The target was arsenate reductase from Bacteria candidate phyla.

Target sequence: MRAILYDKSCDCPASELARRALADARVDFESRSLEAHPVDRDGALRLARGAKRFLVKTGAGFVRRDAVEEPVSDAQALDWLLHEDGLLRVPVLVWGDLLVRGYTDELYARALAEPPAPS

Starting binder: SEREIAIRGLHFLAQQIDKQPGNRRLTEAWRAAKKYVESPDPARYREEAVRALKRAAPLVNAETREVIRNLIDIID

Folding the sequences together gives this model.
Amino acid sequence: MRAILYDKSCDCPASELARRALADARVDFESRSLEAHPVDRDGALRLARGAKRFLVKTGAGFVRRDAVEEPVSDAQALDWLLHEDGLLRVPVLVWGDLLVRGYTDELYARALAEPPAPS
Amino acid sequence: SEREIAIRGLHFLAQQIDKQPGNRRLTEAWRAAKKYVESPDPARYREEAVRALKRAAPLVNAETREVIRNLIDIID
């Protein structure tokens, strides 16, 4: 399953770190820059509704959510995925049924340890 | 590193404060974010820094707002 990384092409250090982490781990991925592929509120909700597992940066750590066991409401998804002005909080990694929001080394180490199952 | 990147963001905010010294919300945001970055216990100042940055964001130009968003994404 090919991963999709929603990112910014420049002036976003977290996007640069995410791209590097995926490349270093040899994950097959496609960048979709917000400059070329803007994601609005409905787009963010579609991303969240497609995920069964969430890893979301919270401060220096992260939360892990199994959306099958504890569904993610639209309100929670928007709170996780958007800035207050409605811009998507990049990077957002969509990898099979996994959605990862934000970047820390520990967050991406966890994401890489839980890749989608091969089909 | 994230710390090094945050320090560059703070430097940029300081430059904007020099250009608009009357923007109290921007000054408060810079001060709060600086406490976060410089603290040996950053968690203590995280909520204050994020809140101050959010309050300043509507009162600055687009370039500065982007720096504020990046800081928020580093801090939280």

Every structure and outcome here came from computation, so "higher" and "lower" refer to predictions rather than measured affinities.

## Step 1: Position 75

Changing the binder's isoleucine 75 to asparagine made predicted affinity much lower. Ile75, in helix 4, had only grazed the target's Lys57 and Gly59, yet the variant could not be placed reliably on the target. Such light contact hardly explained the loss, so the hydrophobic side chain may have been supporting the binder's own helix packing. The starting design remained the incumbent.

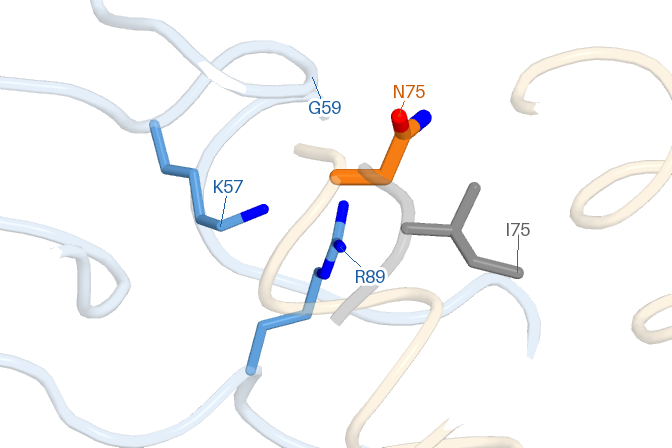
Isoleucine 75 to asparagine, overlaid on the earlier pose near Lys57, Gly59 and Arg89, with the old side chain gray, the new one orange and target residues blue. Here and below, any dashes link polar atoms that lie close in one sampled model; the discussion ignores those that don't recur across predictions.

## Step 2: Position 54

Lysine 54 to threonine, in helix 3, left predicted affinity about the same. The lysine had rested against the target's Glu84 and formed a salt bridge with it; threonine kept only the packing. Elsewhere, the binder's Asn70 and Asp73 gained hydrogen bonds to the target's Lys8 and Val90 backbone, respectively. The salt bridge was apparently dispensable, or those gains offset it. The edit was not kept.

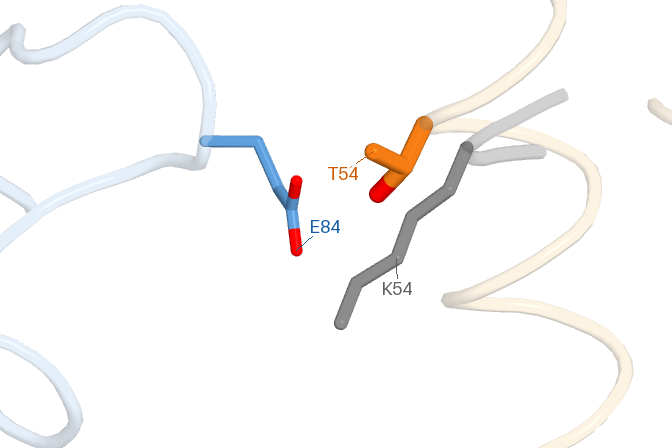
Lysine 54 to threonine, beside the target's Glu84.

## Step 3: Positions 70, 75 and 76

Asparagine 70 to methionine, isoleucine 75 to histidine and aspartate 76 to asparagine were together expected to hurt badly. Asn70 and Asp76 had hydrogen-bonded to the target backbone at Asp11 and Gly59, respectively, and the variant had no dependable binding mode. Methionine's side chain could not replace that bond, the tail lost a negative charge, and position 75 again turned polar. Any of these could have mattered, and all were discarded.

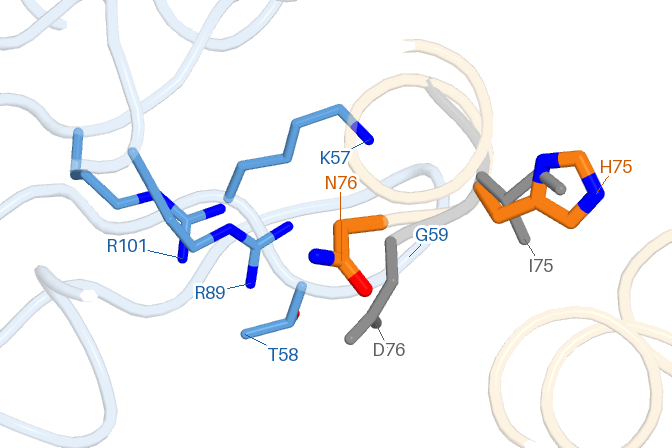
Aspartate 76 to asparagine and isoleucine 75 to histidine, overlaid on the earlier pose near the target's Lys57, Gly59 and Arg89.

## Step 4: Position 5

With isoleucine 5 changed to tryptophan, predicted affinity was higher. Isoleucine in helix 1 had leaned on the target's Pro13, and the larger ring reached Glu16 as well, plausibly covering more surface. The binder's Arg46 also gained contact with the target's Ala60, and the Asn70 and Asp73 hydrogen bonds from step 2 reappeared. This became the incumbent.

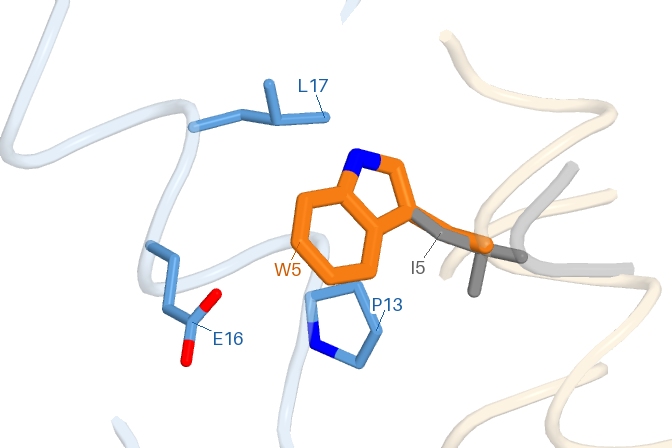
Isoleucine 5 to tryptophan, with the target's Pro13, Glu16 and Leu17.

## Step 5: Position 46

Arginine 46 to glutamate made little difference to predicted affinity. The arginine, in helix 3, had lain against the target's Gly59 and Ala60; glutamate stayed on Gly59 and hydrogen-bonded to the Ala60 backbone. The binder's Asp76 gained a salt bridge to the target's Arg89, while Asn70 and Asp73 each lost a contact. Tolerance of a charge reversal suggested that reaching this loop mattered more than charge. The incumbent kept Arg46.

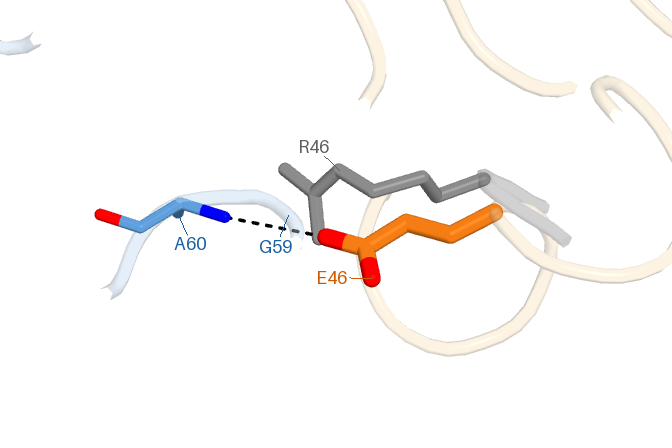
Arginine 46 to glutamate, next to the target's Gly59 and Ala60.

## Step 6: Position 73

Predicted affinity was far lower after aspartate 73 was changed to asparagine. From helix 4, Asp73 had formed a salt bridge with the target's Arg89, hydrogen-bonded to His83 and the Val90 backbone, and packed against Val90. Asparagine still hydrogen-bonded to Arg89 and Val90, and its backbone bonded to Lys57, but the salt bridge and the His83 bond were gone. Since the two side chains are almost the same size, the missing charge was the likely cause. Asp73 stayed.

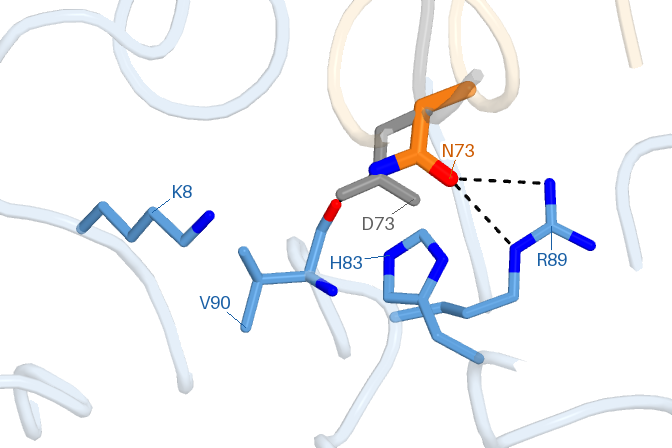
Aspartate 73 to asparagine, among the target's Lys8, His83, Arg89 and Val90.

## Step 7: Position 75

Isoleucine 75 to leucine was expected to help. Like isoleucine, leucine only brushed the target's Lys57 and Gly59. Around it, the binder's Asp76 gained a salt bridge with the target's Arg89, although Lys54 drew away from Glu84 and Arg46 approached the like-charged Lys57. Leucine keeps the hydrophobic bulk and generally suits helices better, so it may have seated the end of helix 4 more favorably. The new incumbent carried Trp5 and Leu75.

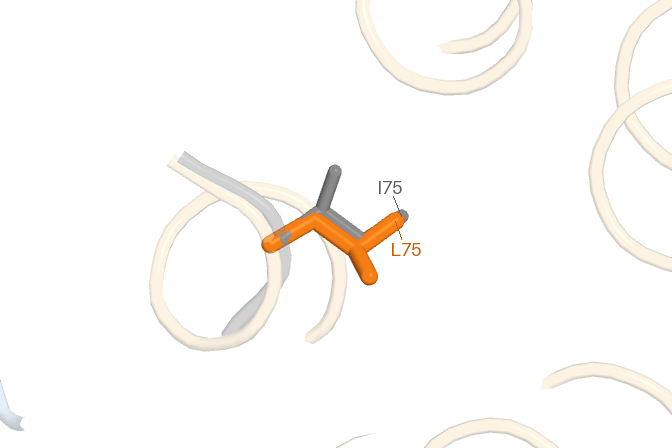
Isoleucine 75 to leucine, with no target residue near enough to draw.

## Step 8: Position 54

Swapping lysine 54 to arginine left predicted affinity essentially unchanged. The lysine was by now hardly in contact with the target's Glu84. Arginine restored that packing but brought its positive charge near the target's Arg89, so attraction and repulsion may have cancelled. The incumbent stood.

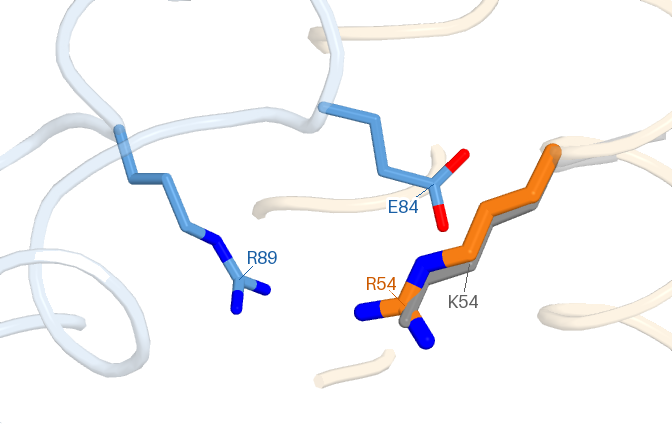
Arginine in place of lysine 54, near the target's Glu84 and Arg89.

## Step 9: Positions 2, 54 and 66

The combination of glutamate 2 to alanine, lysine 54 to arginine and glutamate 66 to lysine gave much lower predicted affinity. Glu2 in helix 1 had paired with the target's Lys57, and Glu66 in helix 4 with its Lys8. The variant yielded no trustworthy complex. Because Arg54 alone had been harmless, suspicion fell on removing one acid and reversing the other opposite these lysines, though their effects could not be separated. None was kept.

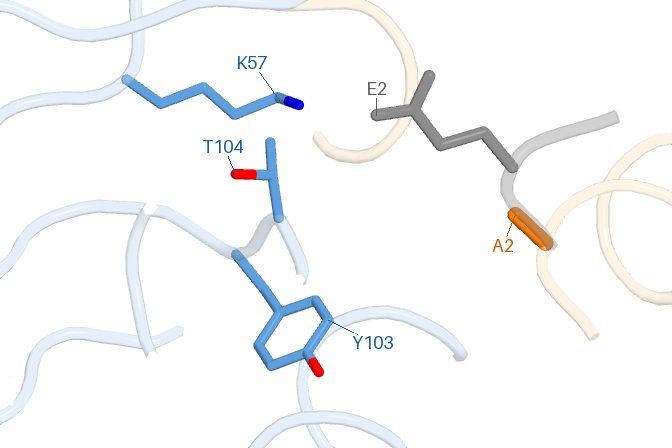
Glutamate 2 to alanine, overlaid on the earlier pose near the target's Lys57, Tyr103 and Thr104.

## Step 10: Position 74

Isoleucine 74 to glutamine was expected neither to help nor to hurt appreciably. Both residues sat against the target's Pro13 and made a backbone hydrogen bond to its Lys57. That bond needed no particular side chain, and glutamine's methylene groups presumably supplied enough packing. Ile74 was retained.

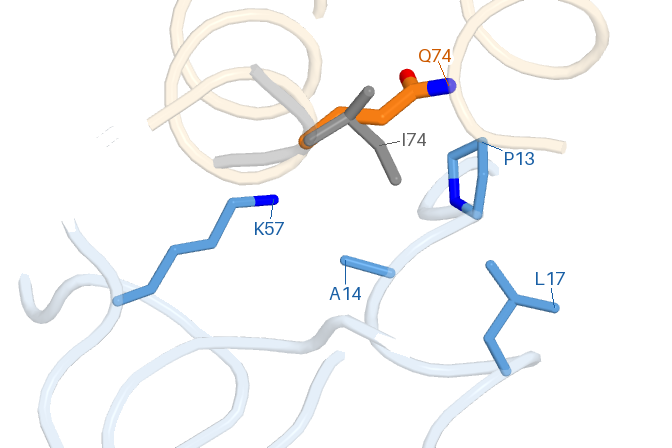
Isoleucine 74 to glutamine, with the target's Pro13, Ala14, Leu17 and Lys57.

## Step 11: Position 75

Leucine 75 to aspartate was expected to hurt severely. Leucine's contact with the target's Lys57 and Gly59 had been marginal, but with aspartate the binder's placement became uncertain. As in step 1, a small polar residue failed where isoleucine and leucine had served, consistent with a structural need for hydrophobic bulk. The incumbent kept Leu75.

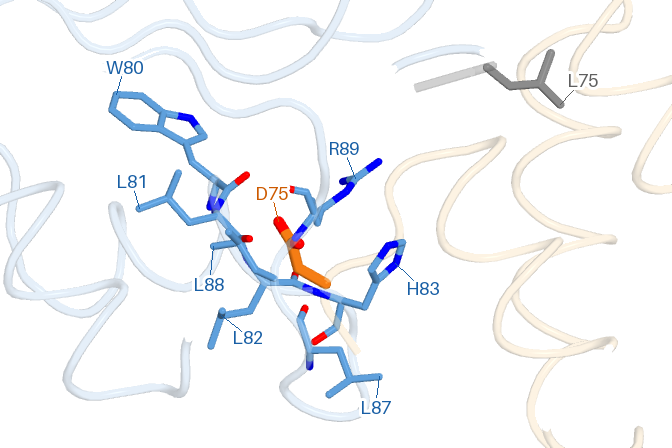
Leucine 75 to aspartate, overlaid on the earlier pose with target residues including Trp80, His83, Leu87 and Arg89.

## Step 12: Positions 5, 36 and 54

Tryptophan 5 to isoleucine, tyrosine 36 to phenylalanine and lysine 54 to arginine together gave higher predicted affinity. Position 5 kept the target's Pro13 but gave up Glu16, and Arg54 again lay against Glu84 and near Arg89. Neither residue at position 36, in helix 2, engaged the target consistently. The binder also lost Glu2's salt bridge to Lys57 and Ile74's packing on Pro13.

These contacts did not explain the gain. Phe36 might have improved the binder's internal packing, but it was never tried alone. All three edits entered the incumbent.

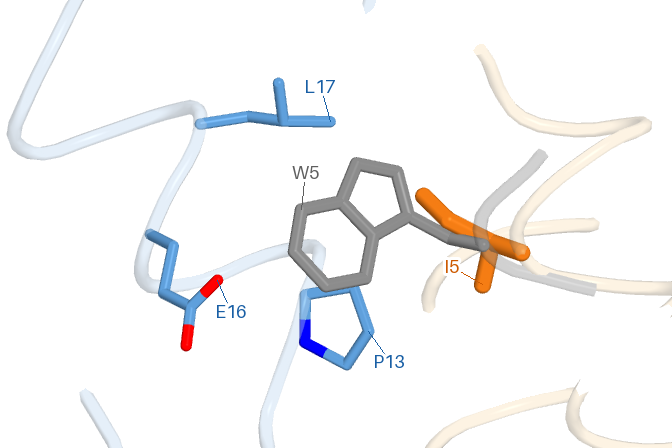
Tryptophan 5 to isoleucine, beside the target's Pro13, Glu16 and Leu17.

## Step 13: Positions 25 and 33

After arginine 25 to tyrosine and alanine 33 to leucine, predicted affinity was higher. Both positions lay in helix 2, with no persistent target contact before or after. The benefit was presumably indirect, perhaps from more hydrophobic side chains firming up the helical bundle, and could not be assigned to either edit. The incumbent took both.

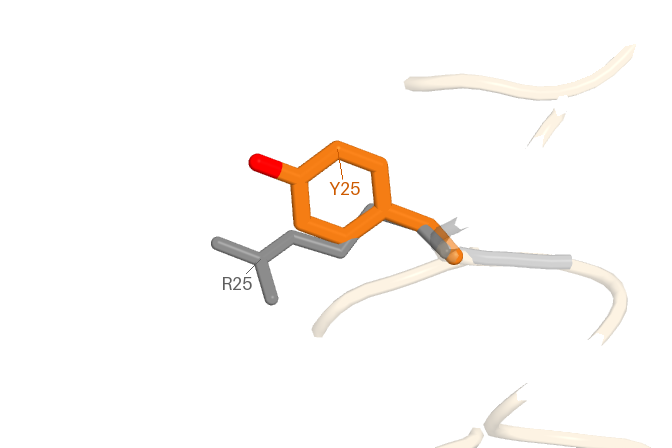
Arginine 25 to tyrosine, with no target residue within drawing range.

## Step 14: Position 73

Aspartate 73 to asparagine, on this newer incumbent, made predicted affinity much lower. Asparagine preserved the hydrogen bonds to the target's His83 and Val90 backbone, but lost the Arg89 salt bridge and the packing against Arg89 and Val90. The His83 bond survived here, unlike in step 6, whereas the salt bridge vanished both times. That strengthened the case for the negative charge, and the edit was dropped.

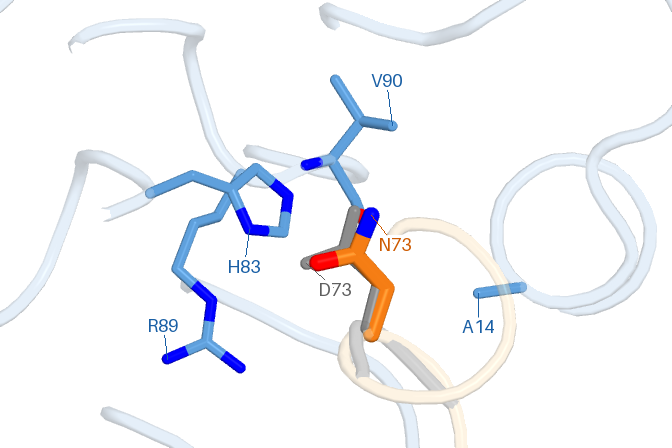
Asparagine in place of aspartate 73, with the target's Ala14, His83, Arg89 and Val90.

## Step 15: Positions 66, 74 and 76

Glutamate 66 to leucine, isoleucine 74 to valine and aspartate 76 to glutamate were jointly expected to hurt a great deal. Glu66 had paired with the target's Lys8, and Ile74 had rested on Ala14. The terminal Asp76 had hydrogen-bonded to the Gly59 backbone, bonded through its own backbone to Arg89 and Arg101, and formed a salt bridge with Arg89.

No convincing docked structure emerged. The lost charge at 66, reduced bulk at 74 and longer acid at 76 were all possible causes. The incumbent was unchanged.

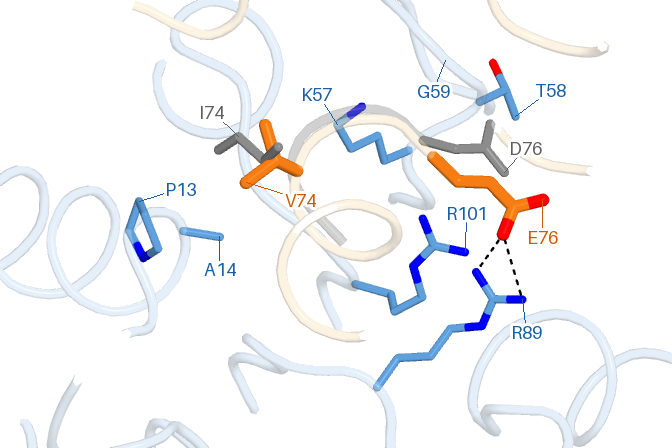
Aspartate 76 to glutamate and isoleucine 74 to valine, overlaid on the earlier pose near the target's Ala14, Gly59, Arg89 and Arg101.

## Step 16: Positions 46 and 54

Predicted affinity was lower with arginine 46 to alanine and arginine 54 to methionine. Alanine no longer reached the target's Gly59 and Ala60, while methionine only skimmed Glu84 and Arg89. The binder's Glu2 regained its salt bridge, but Ile72 and Asp73 lost bonds to the target's Arg89, and Asp76 lost its bond to Gly59. Shortening position 46 may have loosened these contacts, although methionine's part was not isolated. Neither edit was kept.

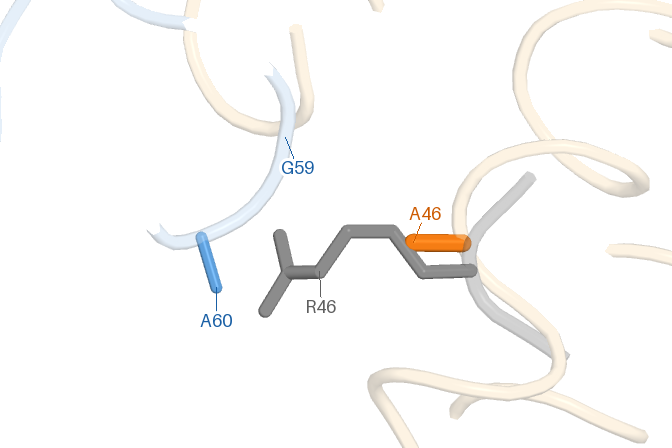
Arginine 46 to alanine, opposite the target's Gly59 and Ala60.

## The final design

The incumbent from step 13 was the best overall, with much higher predicted affinity than the start and a confidently modelled interface. It carried Tyr25, Leu33, Phe36, Arg54 and Leu75, with position 5 back at isoleucine.

Final binder: SEREIAIRGLHFLAQQIDKQPGNRYLTEAWRALKKFVESPDPARYREEAVRALRRAAPLVNAETREVIRNLIDILD

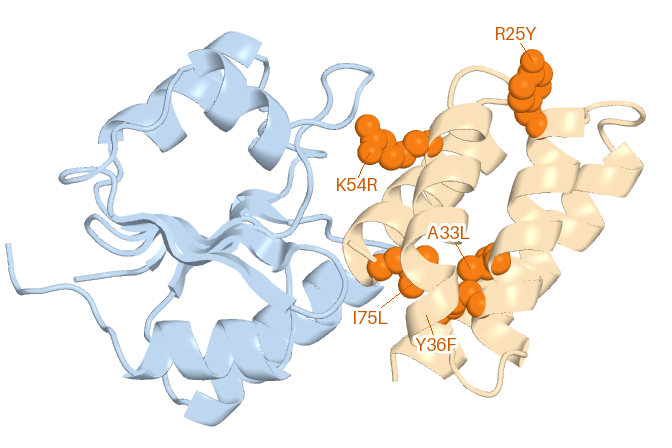
The final complex, with the target pale blue, the binder pale orange and side chains that differ from the start as orange spheres.

## What this target wanted

The predictions favored an interface carried by the binder's helix 4 and acidic tail. The clearest requirement was a negative charge at position 73, facing the target's Arg89 beside His83 and Val90. The best design also kept Asp76 against Gly59, Arg89 and Arg101, Glu66 against Lys8, and Asn70 against Lys8, Asp11 and Cys12. Variants altering those three fared badly, but always contained other edits. Arg69 paired with the target's Asp85 and Ile72 packed against its His83, though neither was varied.

Position 75 favored a hydrophobic residue, leucine above isoleucine, despite its slight target contact. Position 46 seemed to need enough length to reach the target's Gly59 and Ala60, with either charge accepted. Isoleucine or tryptophan at 5 covered the target's Pro13, position 74 tolerated glutamine, and position 54 was permissive. More hydrophobic residues in helix 2 accompanied gains without any lasting target contact.

Above all, the predictions argued against neutralizing Asp73, putting a small polar residue at 75, or stripping away the acids that faced the target's lysines and arginines.